# Nanobody mutations against an archaeal adenylate kinase

Target, adenylate kinase from Archaea: MRLLFMGPQASGKGTQAKIISKKLEIPHISTGDLLRNVEGELKEEIDSYMNQGMLYPDEGMIRILKERFKEDDTDNGFILDGFPRNLKQAEMLDEITEIDKVVEIHVDEERTIQRILNRLNCPNCGALFNAVKHKPKVENICDDCGSGLIKRKDDTEEAIRKRLEIYERDTKPVLEHYKGRVVRVDGGIGIKNVTEAILEKLKV

Starting nanobody, numbered sequentially along the chain: QLQLVESGGGLVQAGGSMRLSCAASGTFSISAMGWHRQAPGKQRELVAKILNRLPLYDDSVKGRFTISRDNTKNTVYLQMNSLKVEDTAVYYCAAAPNGFGRQKYWGQGTQVTVSS

This is the structural model for those sequences.
């Protein structure tokens, strides 16, 4: 089963993708992880874009995905996360693979804003905490590695609302493109309940 | 279980053409079918694979090889045109059944030899 996971920033999309990947025994393909784990000459090119805060070009991402889909572990299915983010990307993706279902994780806009506003990031190990719901044991210290936690500079309410607006604008045509294959779940009902809802809607 | 029967290998001159066939038998529905090859002293590598109708080719064969699938016969074909000496290898059919955690199945392989 070839799945596309979609959801706004802080929707729990990545968490659910990892859980479902293990339950279905299919790879979780995160485009962020693909870009971070590339080796050789391509790594230098990718690092240049990432260090400048630029998005890696769509044609390059498609080339990386094509190479990933050549691997044997993808033949029984996969979960794709982080691509496509707009209609053009969805059309390019359809030229290199077939998507069976799209899992859309919906979260209320105000709840999403509060999740991001309270988010604490570990720059060393990548662990995520929340000043309200998932507090570190010691204030501003990562439970996993002991490094200082940070809040991203662009996690202001104004910046968050703008990113959510762009997400909605760009994602709506993607969902219409996959009409008839989209399943929608409430991402606000807790990790276990969201997992169960996804599995039920996929009929697994 | 799933069995794969390959046919069509042999000797051909450079610039020639050859067609490989692989029939899958068993009770499983098939998600993907394809061809891999292994040259002497090299690792097995993907040549082409196909889901229902959407092919994916390795760059080394794109434009020269065509993969196709007959779902009514559970059979995959590889039409190989403009063959080069570098295409000399054992070609293995592969099929992945639909389902979660299911293992990929391999044929016994067929030798393709391209002479100069």
């Amino acid at each position: 089963m070839r799945l596309l996971f979609m959801g706004p920033q802080a929707s729990g999309k990545g968490t659910q993708a990892k859980i479902i990947s293990k339950k279905l025994e299919i790879p979780h393909i995160s485009t962020g992880d693909l870009l971070r784990n590339v080796e050789g000459e391509l790594k230098e090119e990718i690092d240049s874009y990432m260090n400048q805060g630029m998005l890696y070009p769509d044609e390059g991402m498609i080339r990386i995905l094509k190479e990933r889909f050549k691997e044997d572990d993808t033949d029984n299915g996969f979960i794709l996360d982080g691509f496509p983010r707009n209609l053009k990307q969805a059309e390019m993706l359809d030229e290199i693979t077939e998507i069976d279902k799209v899992v859309e994780i919906h979260v209320d806009e105000e709840r999403t804003i509060q999740r991001i506003l309270n988010r604490l990031n570990c720059p060393n190990c990548g662990a995520l905490f929340n000043a309200v719901k998932h507090k570190p044991k010691v204030e501003n210290i990562c439970d996993d590695c002991g490094s200082g936690l940070i809040k991203r500079k662009d996690d202001t309410e104004e910046a968050i609302r703008k990113r959510l607006e762009i997400y909605e604008r760009d994602t709506k045509p993607v969902l219409e493109h996959y009409k008839g294959r989209v399943v929608r779940v409430d991402g606000g009902i807790g990790i276990k309940n969201v997992t169960e809802a996804i599995l039920e809607k996929l009929k697994v | 279980q799933l069995q794969l029967v390959e046919s069509g290998g042999g000797l051909v001159q450079a610039g020639g053409s050859m067609r490989l066939s692989c029939a899958a038998s068993g009770t499983f529905s098939i998600s993907a079918m394809g061809w891999h090859r292994q040259a002497p002293g090299k690792q097995r590598e993907l040549v082409a694979k196909i889901l229902n109708r959407l092919p994916l080719y390795d760059d080394s064969v794109k434009g020269r090889f065509t993969i196709s699938r007959d779902n009514t016969k559970n059979t995959v074909y590889l039409q190989m045109n403009s063959l080069k000496v570098e295409d000399t290898a054992v070609y293995y059919c592969a099929a992945a059944p639909n389902g979660f955690g299911r293992q990929k199945y391999w044929g016994q392989g067929t030798q393709v030899t391209v002479s100069s």

All structures and changes in binding described here were predicted, and none was measured.

## Asparagine 52 to serine, glycine 99 to tyrosine, phenylalanine 100 to arginine

This mutant was predicted to improve binding greatly and became the working design. In CDR2, Ser52 kept asparagine's hydrogen bond to target Glu98 and added another through its backbone. In CDR3, Tyr99 took over the packing against target Met1 and Val204 from Phe100, while Arg100 only grazed target Asn76. No single mutation could be credited with the gain.

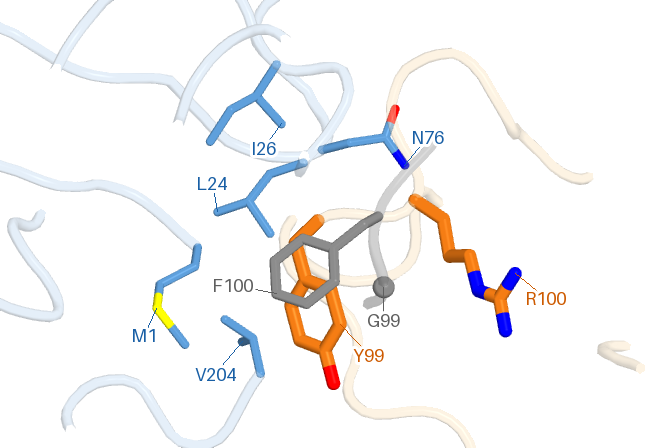
Glycine 99 to tyrosine and phenylalanine 100 to arginine with target Met1, Leu24, Asn76 and Val204 (old side chains gray, new orange, target blue). Dashes in these pictures mark polar contacts in a single prediction; the description keeps to bonds found in a majority of the models.

## Proline 97 to tyrosine, tyrosine 99 to valine, glutamine 103 to asparagine

These CDR3 mutations left predicted binding about the same and were not kept. Tyr97 preserved a backbone hydrogen bond to target Asn76, whereas Asn103 lost one. Val99 gave up the packing on target Met1 and Val204, suggesting that this patch was dispensable.

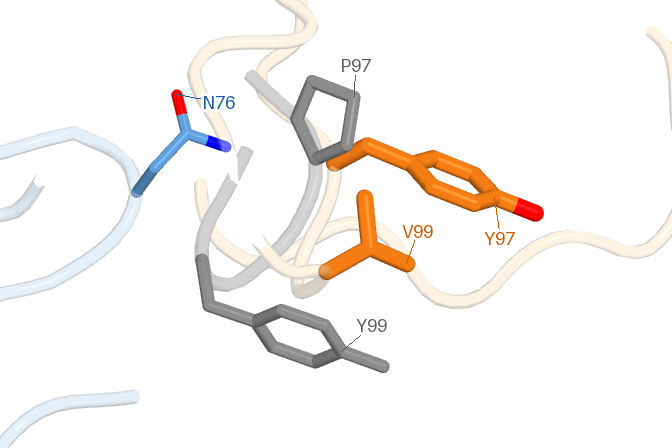
Tyrosine 99 to valine and proline 97 to tyrosine with target Asn76, the old binder overlaid on the new pose.

## Leucine 51 to glutamate

This CDR2 mutation was expected to hurt binding badly. Leu51 had rested against target Arg2, Thr97 and Glu98, and the mutant could not be placed reliably. Glutamate probably sacrificed nonpolar packing while bringing a like charge beside Glu98.

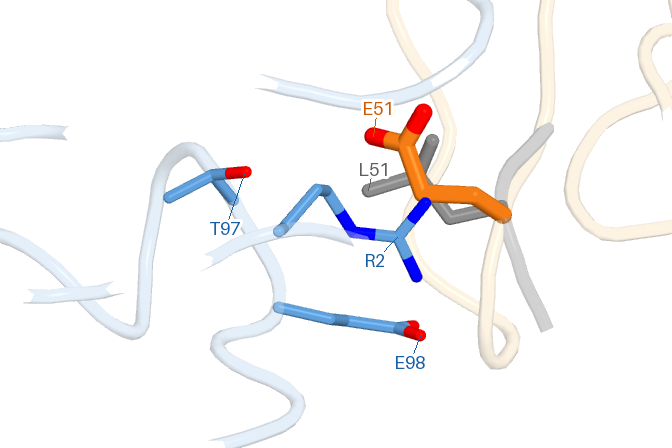
Leucine 51 to glutamate, overlaid on the earlier pose with target Arg2, Thr97 and Glu98.

## Arginine 53 to lysine

Predicted binding hardly changed, so arginine stayed. Both residues bonded to target Glu98 through the CDR2 backbone, an interaction that need not depend on the side chain.

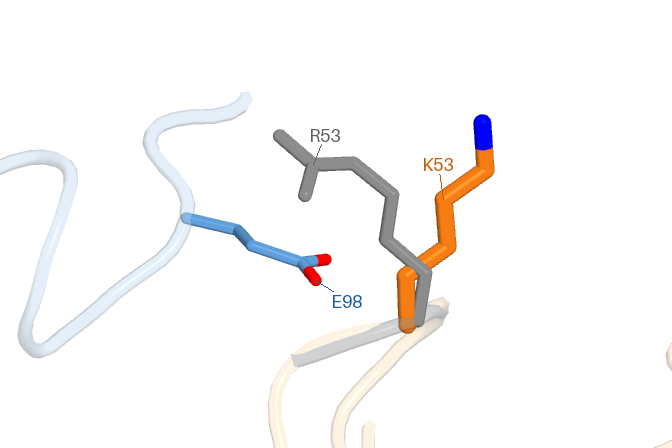
Arginine 53 to lysine beside target Glu98.

## Arginine 102 to proline

Proline at this CDR3 position was predicted to impair binding severely. Arg102 had only brushed target Glu25 and Asn76, so its contacts did not explain why no dependable complex emerged. Proline may have restricted the loop's shape.

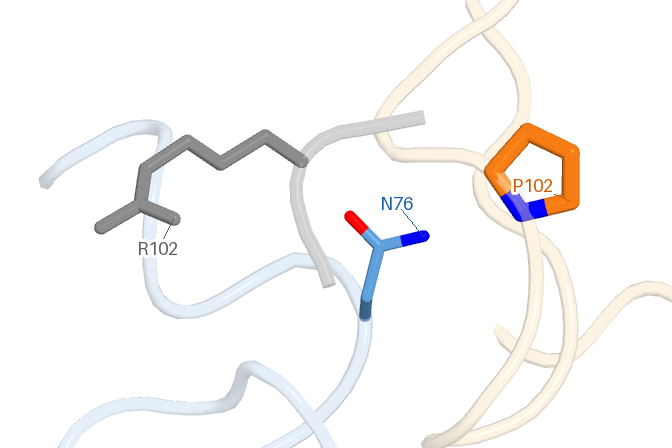
Arginine 102 to proline, overlaid on the earlier pose with target Asn76.

## Leucine 56 to aspartate

This CDR2 mutation was expected neither to help nor to hurt, and was set aside. Leu56 had packed against target Lys66, Phe69 and Lys70, whereas aspartate scarcely reached Lys70. Changes elsewhere, including a new salt bridge from binder Arg102 to target Asp73, may have offset the loss.

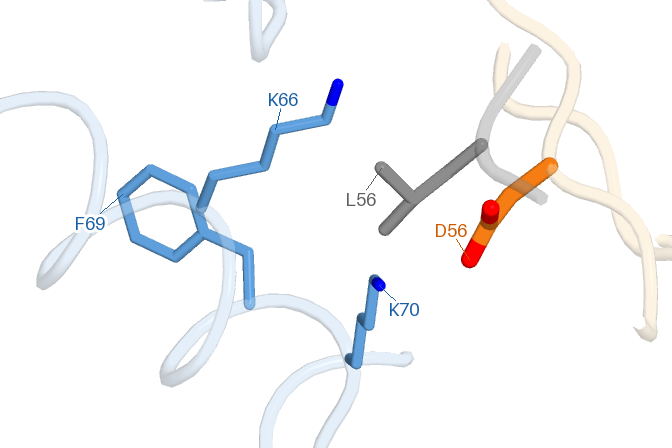
Leucine 56 to aspartate with target Lys66, Phe69 and Lys70.

## Serine 52 to glycine, arginine 53 to lysine, tyrosine 99 to threonine

The combination was predicted to impair binding. Binder positions 52 and 53 lost their hydrogen bonds to target Glu98, with Lys53 turning to target Asp94 and Glu95, and Thr99 made little contact. Since Lys53 and a smaller residue at 99 had been tolerated before, Gly52 was the likeliest cause.

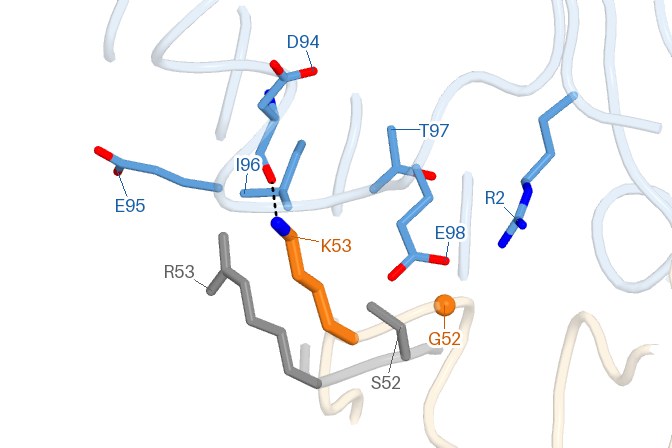
Arginine 53 to lysine and serine 52 to glycine with target Arg2, Asp94, Glu95 and Glu98, the old binder overlaid on the new pose.

## Lysine 104 to arginine

This CDR3 mutation was predicted to improve binding and joined the working design. Arg104 kept the salt bridges to target Asp72 and Asp75 and added packing against Asp72. Its broad guanidinium group plausibly suited the paired carboxylates better than lysine's amine. Elsewhere, binder Lys49 gained a hydrogen bond to the backbone of target Glu71, while binder Tyr99 lost its packing.

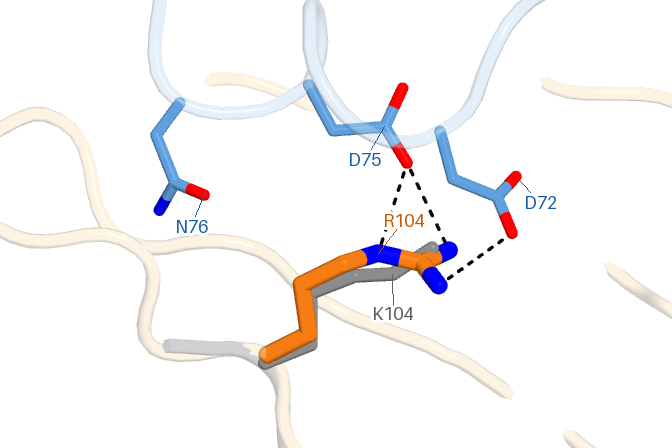
Lysine 104 to arginine with target Asp72, Asp75 and Asn76.

## Leucine 56 to aspartate, proline 97 to histidine, arginine 102 to glutamate

Against the updated working design, this mutant was expected to hurt binding greatly, and its placement was uncertain. Asp56 alone had been neutral earlier, and Pro97 had bonded to target Asn76 through its backbone. Arg102 had lain against target Glu25, so repulsion from the new glutamate was a possible cause.

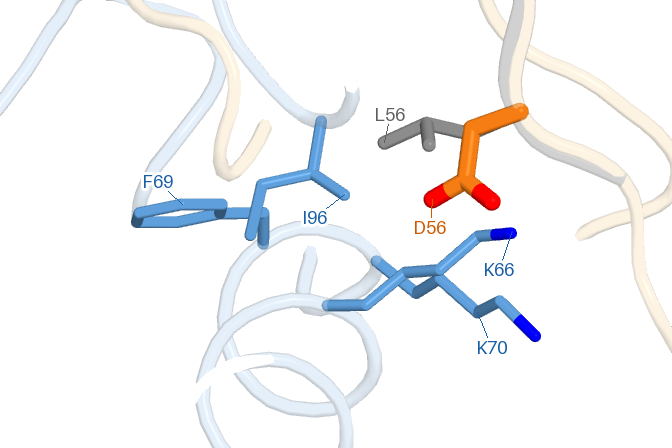
Leucine 56 to aspartate, overlaid on the earlier pose with target Lys66, Phe69 and Lys70.

## Serine 52 to phenylalanine

Phenylalanine was predicted to impair binding sharply. Serine had held target Glu98 through both side chain and backbone, and the mutant yielded no trustworthy arrangement. The ring lacked serine's hydroxyl and was probably too bulky for the site.

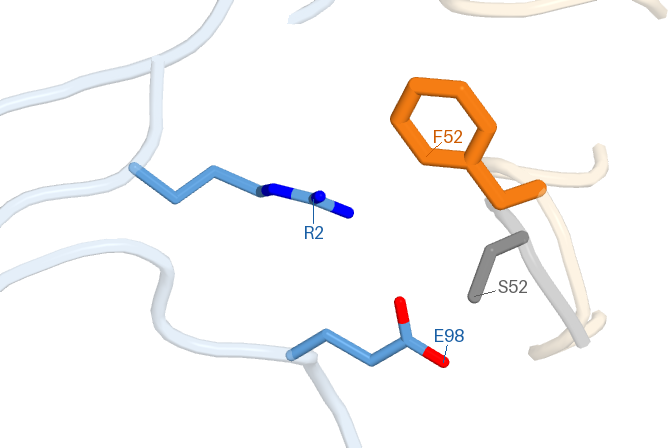
Serine 52 to phenylalanine with target Arg2 and Glu98.

## Lysine 49 to aspartate

This charge reversal in CDR2 was expected to hurt binding severely. Lys49 had formed a salt bridge with target Asp75 and hydrogen bonds to the backbone of target Phe69, Lys70 and Glu71. A short, acidic side chain could supply neither, which likely explained why the mutant had no convincing fit.

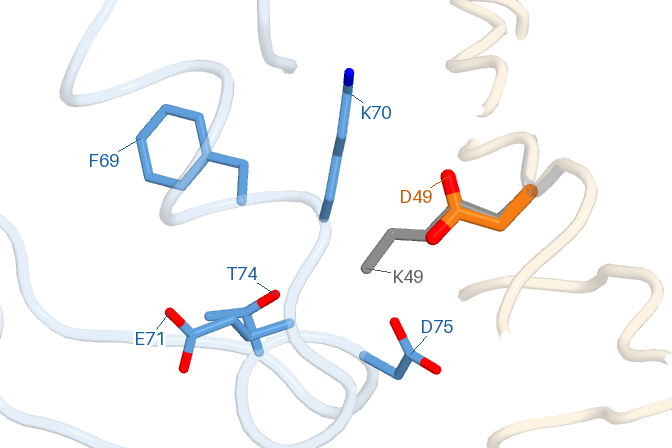
Lysine 49 to aspartate, overlaid on the earlier pose with target Phe69, Lys70, Glu71 and Asp75.

## Arginine 100 to lysine

The exchange was predicted to be roughly neutral and was not adopted. In the working design, Arg100 leaned on target Leu24, while lysine found no lasting contact. That packing apparently contributed little.

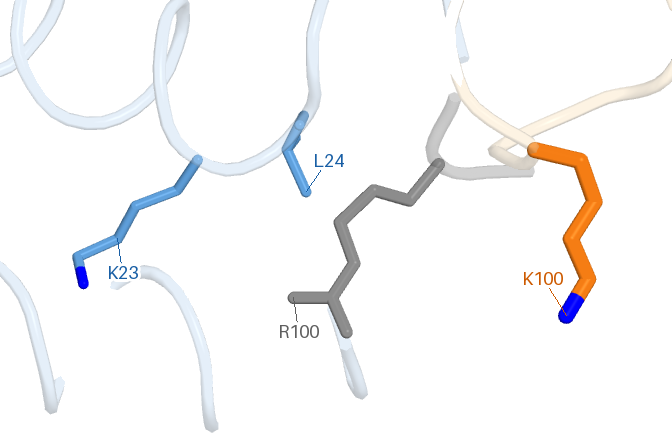
Arginine 100 to lysine with target Lys23 and Leu24.

## Serine 52 to glycine, arginine 100 to phenylalanine, arginine 104 to lysine

Together these were predicted to impair binding greatly, leaving no reliable complex. They removed the hydroxyl that bonded to target Glu98, changed the residue against target Leu24 and undid the favorable arginine at target Asp72 and Asp75. Their separate costs were not resolved.

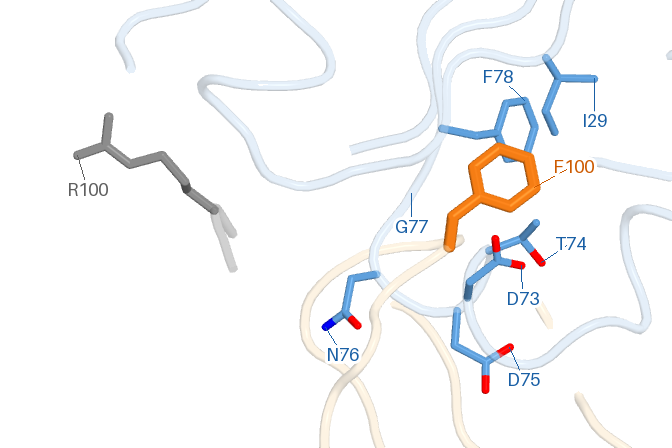
Arginine 100 to phenylalanine, overlaid on the earlier pose with target Asp73, Asp75, Asn76 and Phe78.

## Serine 31 to arginine, leucine 51 to glycine, leucine 56 to histidine

This set was expected to hurt binding badly, and the mutant's position was unresolved. Ser31 in CDR1 had hydrogen-bonded to target Arg2 and the backbone of target Asp75, so an arginine there might have crowded and repelled Arg2. Glycine also removed the packing side chain at 51, while the effect of His56 was unclear.

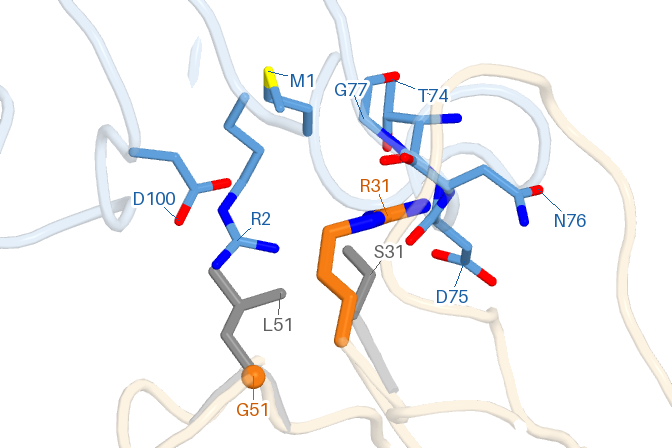
Serine 31 to arginine and leucine 51 to glycine, overlaid on the earlier pose with target Arg2, Asp75 and Asn76.

## Serine 31 to methionine, leucine 51 to asparagine, arginine 104 to alanine

The mutant was predicted to impair binding heavily and gave no credible bound structure. It lacked the serine hydroxyl near target Arg2, the leucine against target Thr97 and Glu98, and the charge paired with target Asp72 and Asp75. Any of these losses could have mattered.

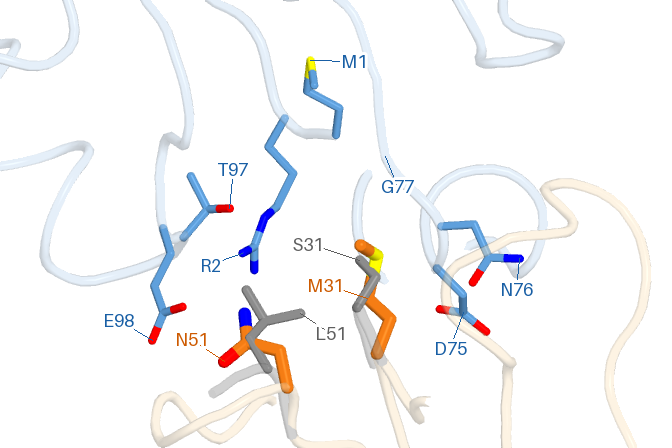
Serine 31 to methionine and leucine 51 to asparagine with target Arg2, Asp75, Thr97 and Glu98.

## Serine 52 to asparagine, arginine 100 to phenylalanine, glutamine 103 to leucine

These mutations were expected to hurt binding greatly, with no well-defined complex. The replaced residues had contacted target Glu98, Leu24 and Asn76, respectively. Restoring the starting residues at 52 and 100 may have undone the first mutant's gain, although Leu103 confounded that reading.

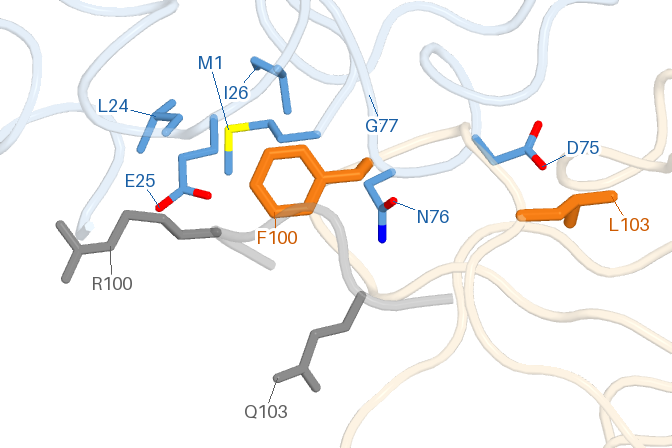
Arginine 100 to phenylalanine and glutamine 103 to leucine, overlaid on the earlier pose with target Met1, Leu24 and Asn76.

## Asparagine 98 to aspartate, glycine 101 to arginine, glutamine 103 to leucine

This CDR3 mutant was predicted to impair binding severely. The original residues had hydrogen-bonded to target Met1, Leu24 and Asn76, respectively. The nanobody shifted, and none of the replacements held a stable contact, perhaps because the loop needed glycine's flexibility at 101.

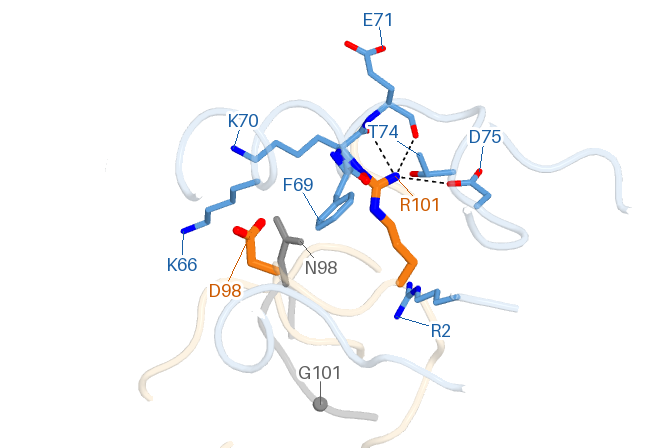
Glycine 101 to arginine and asparagine 98 to aspartate with target Arg2, Phe69, Lys70 and Asp75, the old binder overlaid on the new pose.

## The resulting design

The best design carried asparagine 52 to serine, glycine 99 to tyrosine, phenylalanine 100 to arginine and lysine 104 to arginine. It was predicted to bind far better than the starting nanobody, with a confidently modelled interface.

Final sequence: QLQLVESGGGLVQAGGSMRLSCAASGTFSISAMGWHRQAPGKQRELVAKILSRLPLYDDSVKGRFTISRDNTKNTVYLQMNSLKVEDTAVYYCAAAPNYRGRQRYWGQGTQVTVSS

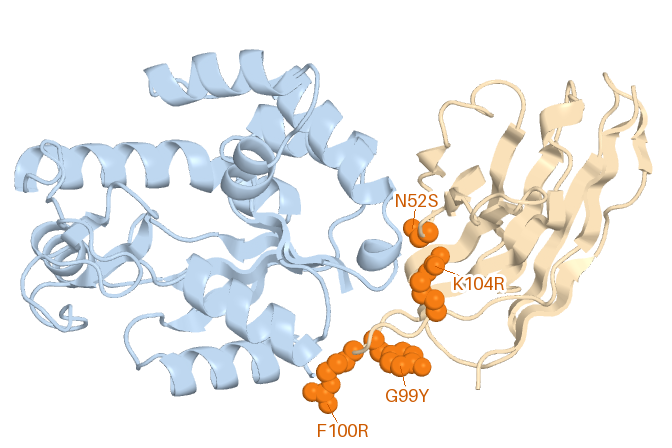
The final complex, with the target pale blue, the binder pale orange and the mutated side chains as orange spheres.

## What the predictions favored

The predictions favored positive charge facing target Asp72 and Asp75: lysine at binder position 49, and arginine over lysine at 104. Around target Arg2 and Glu98, they favored nonpolar leucine at binder position 51 and small, hydrogen-bonding serine at 52. Binder Ser31, Asn98 and Gly101 also appeared worth keeping, though each was changed only in combination. Binder positions 53, 56, 97, 99 and 100 each tolerated at least one replacement.

The clearest things to avoid in the binder were acidic residues at 49 or 51, a bulky ring at 52 and proline at 102. Glycine at 52, a return to phenylalanine at 100 and leucine at 103 each recurred in mutants with poorer predicted binding, but none was tested alone.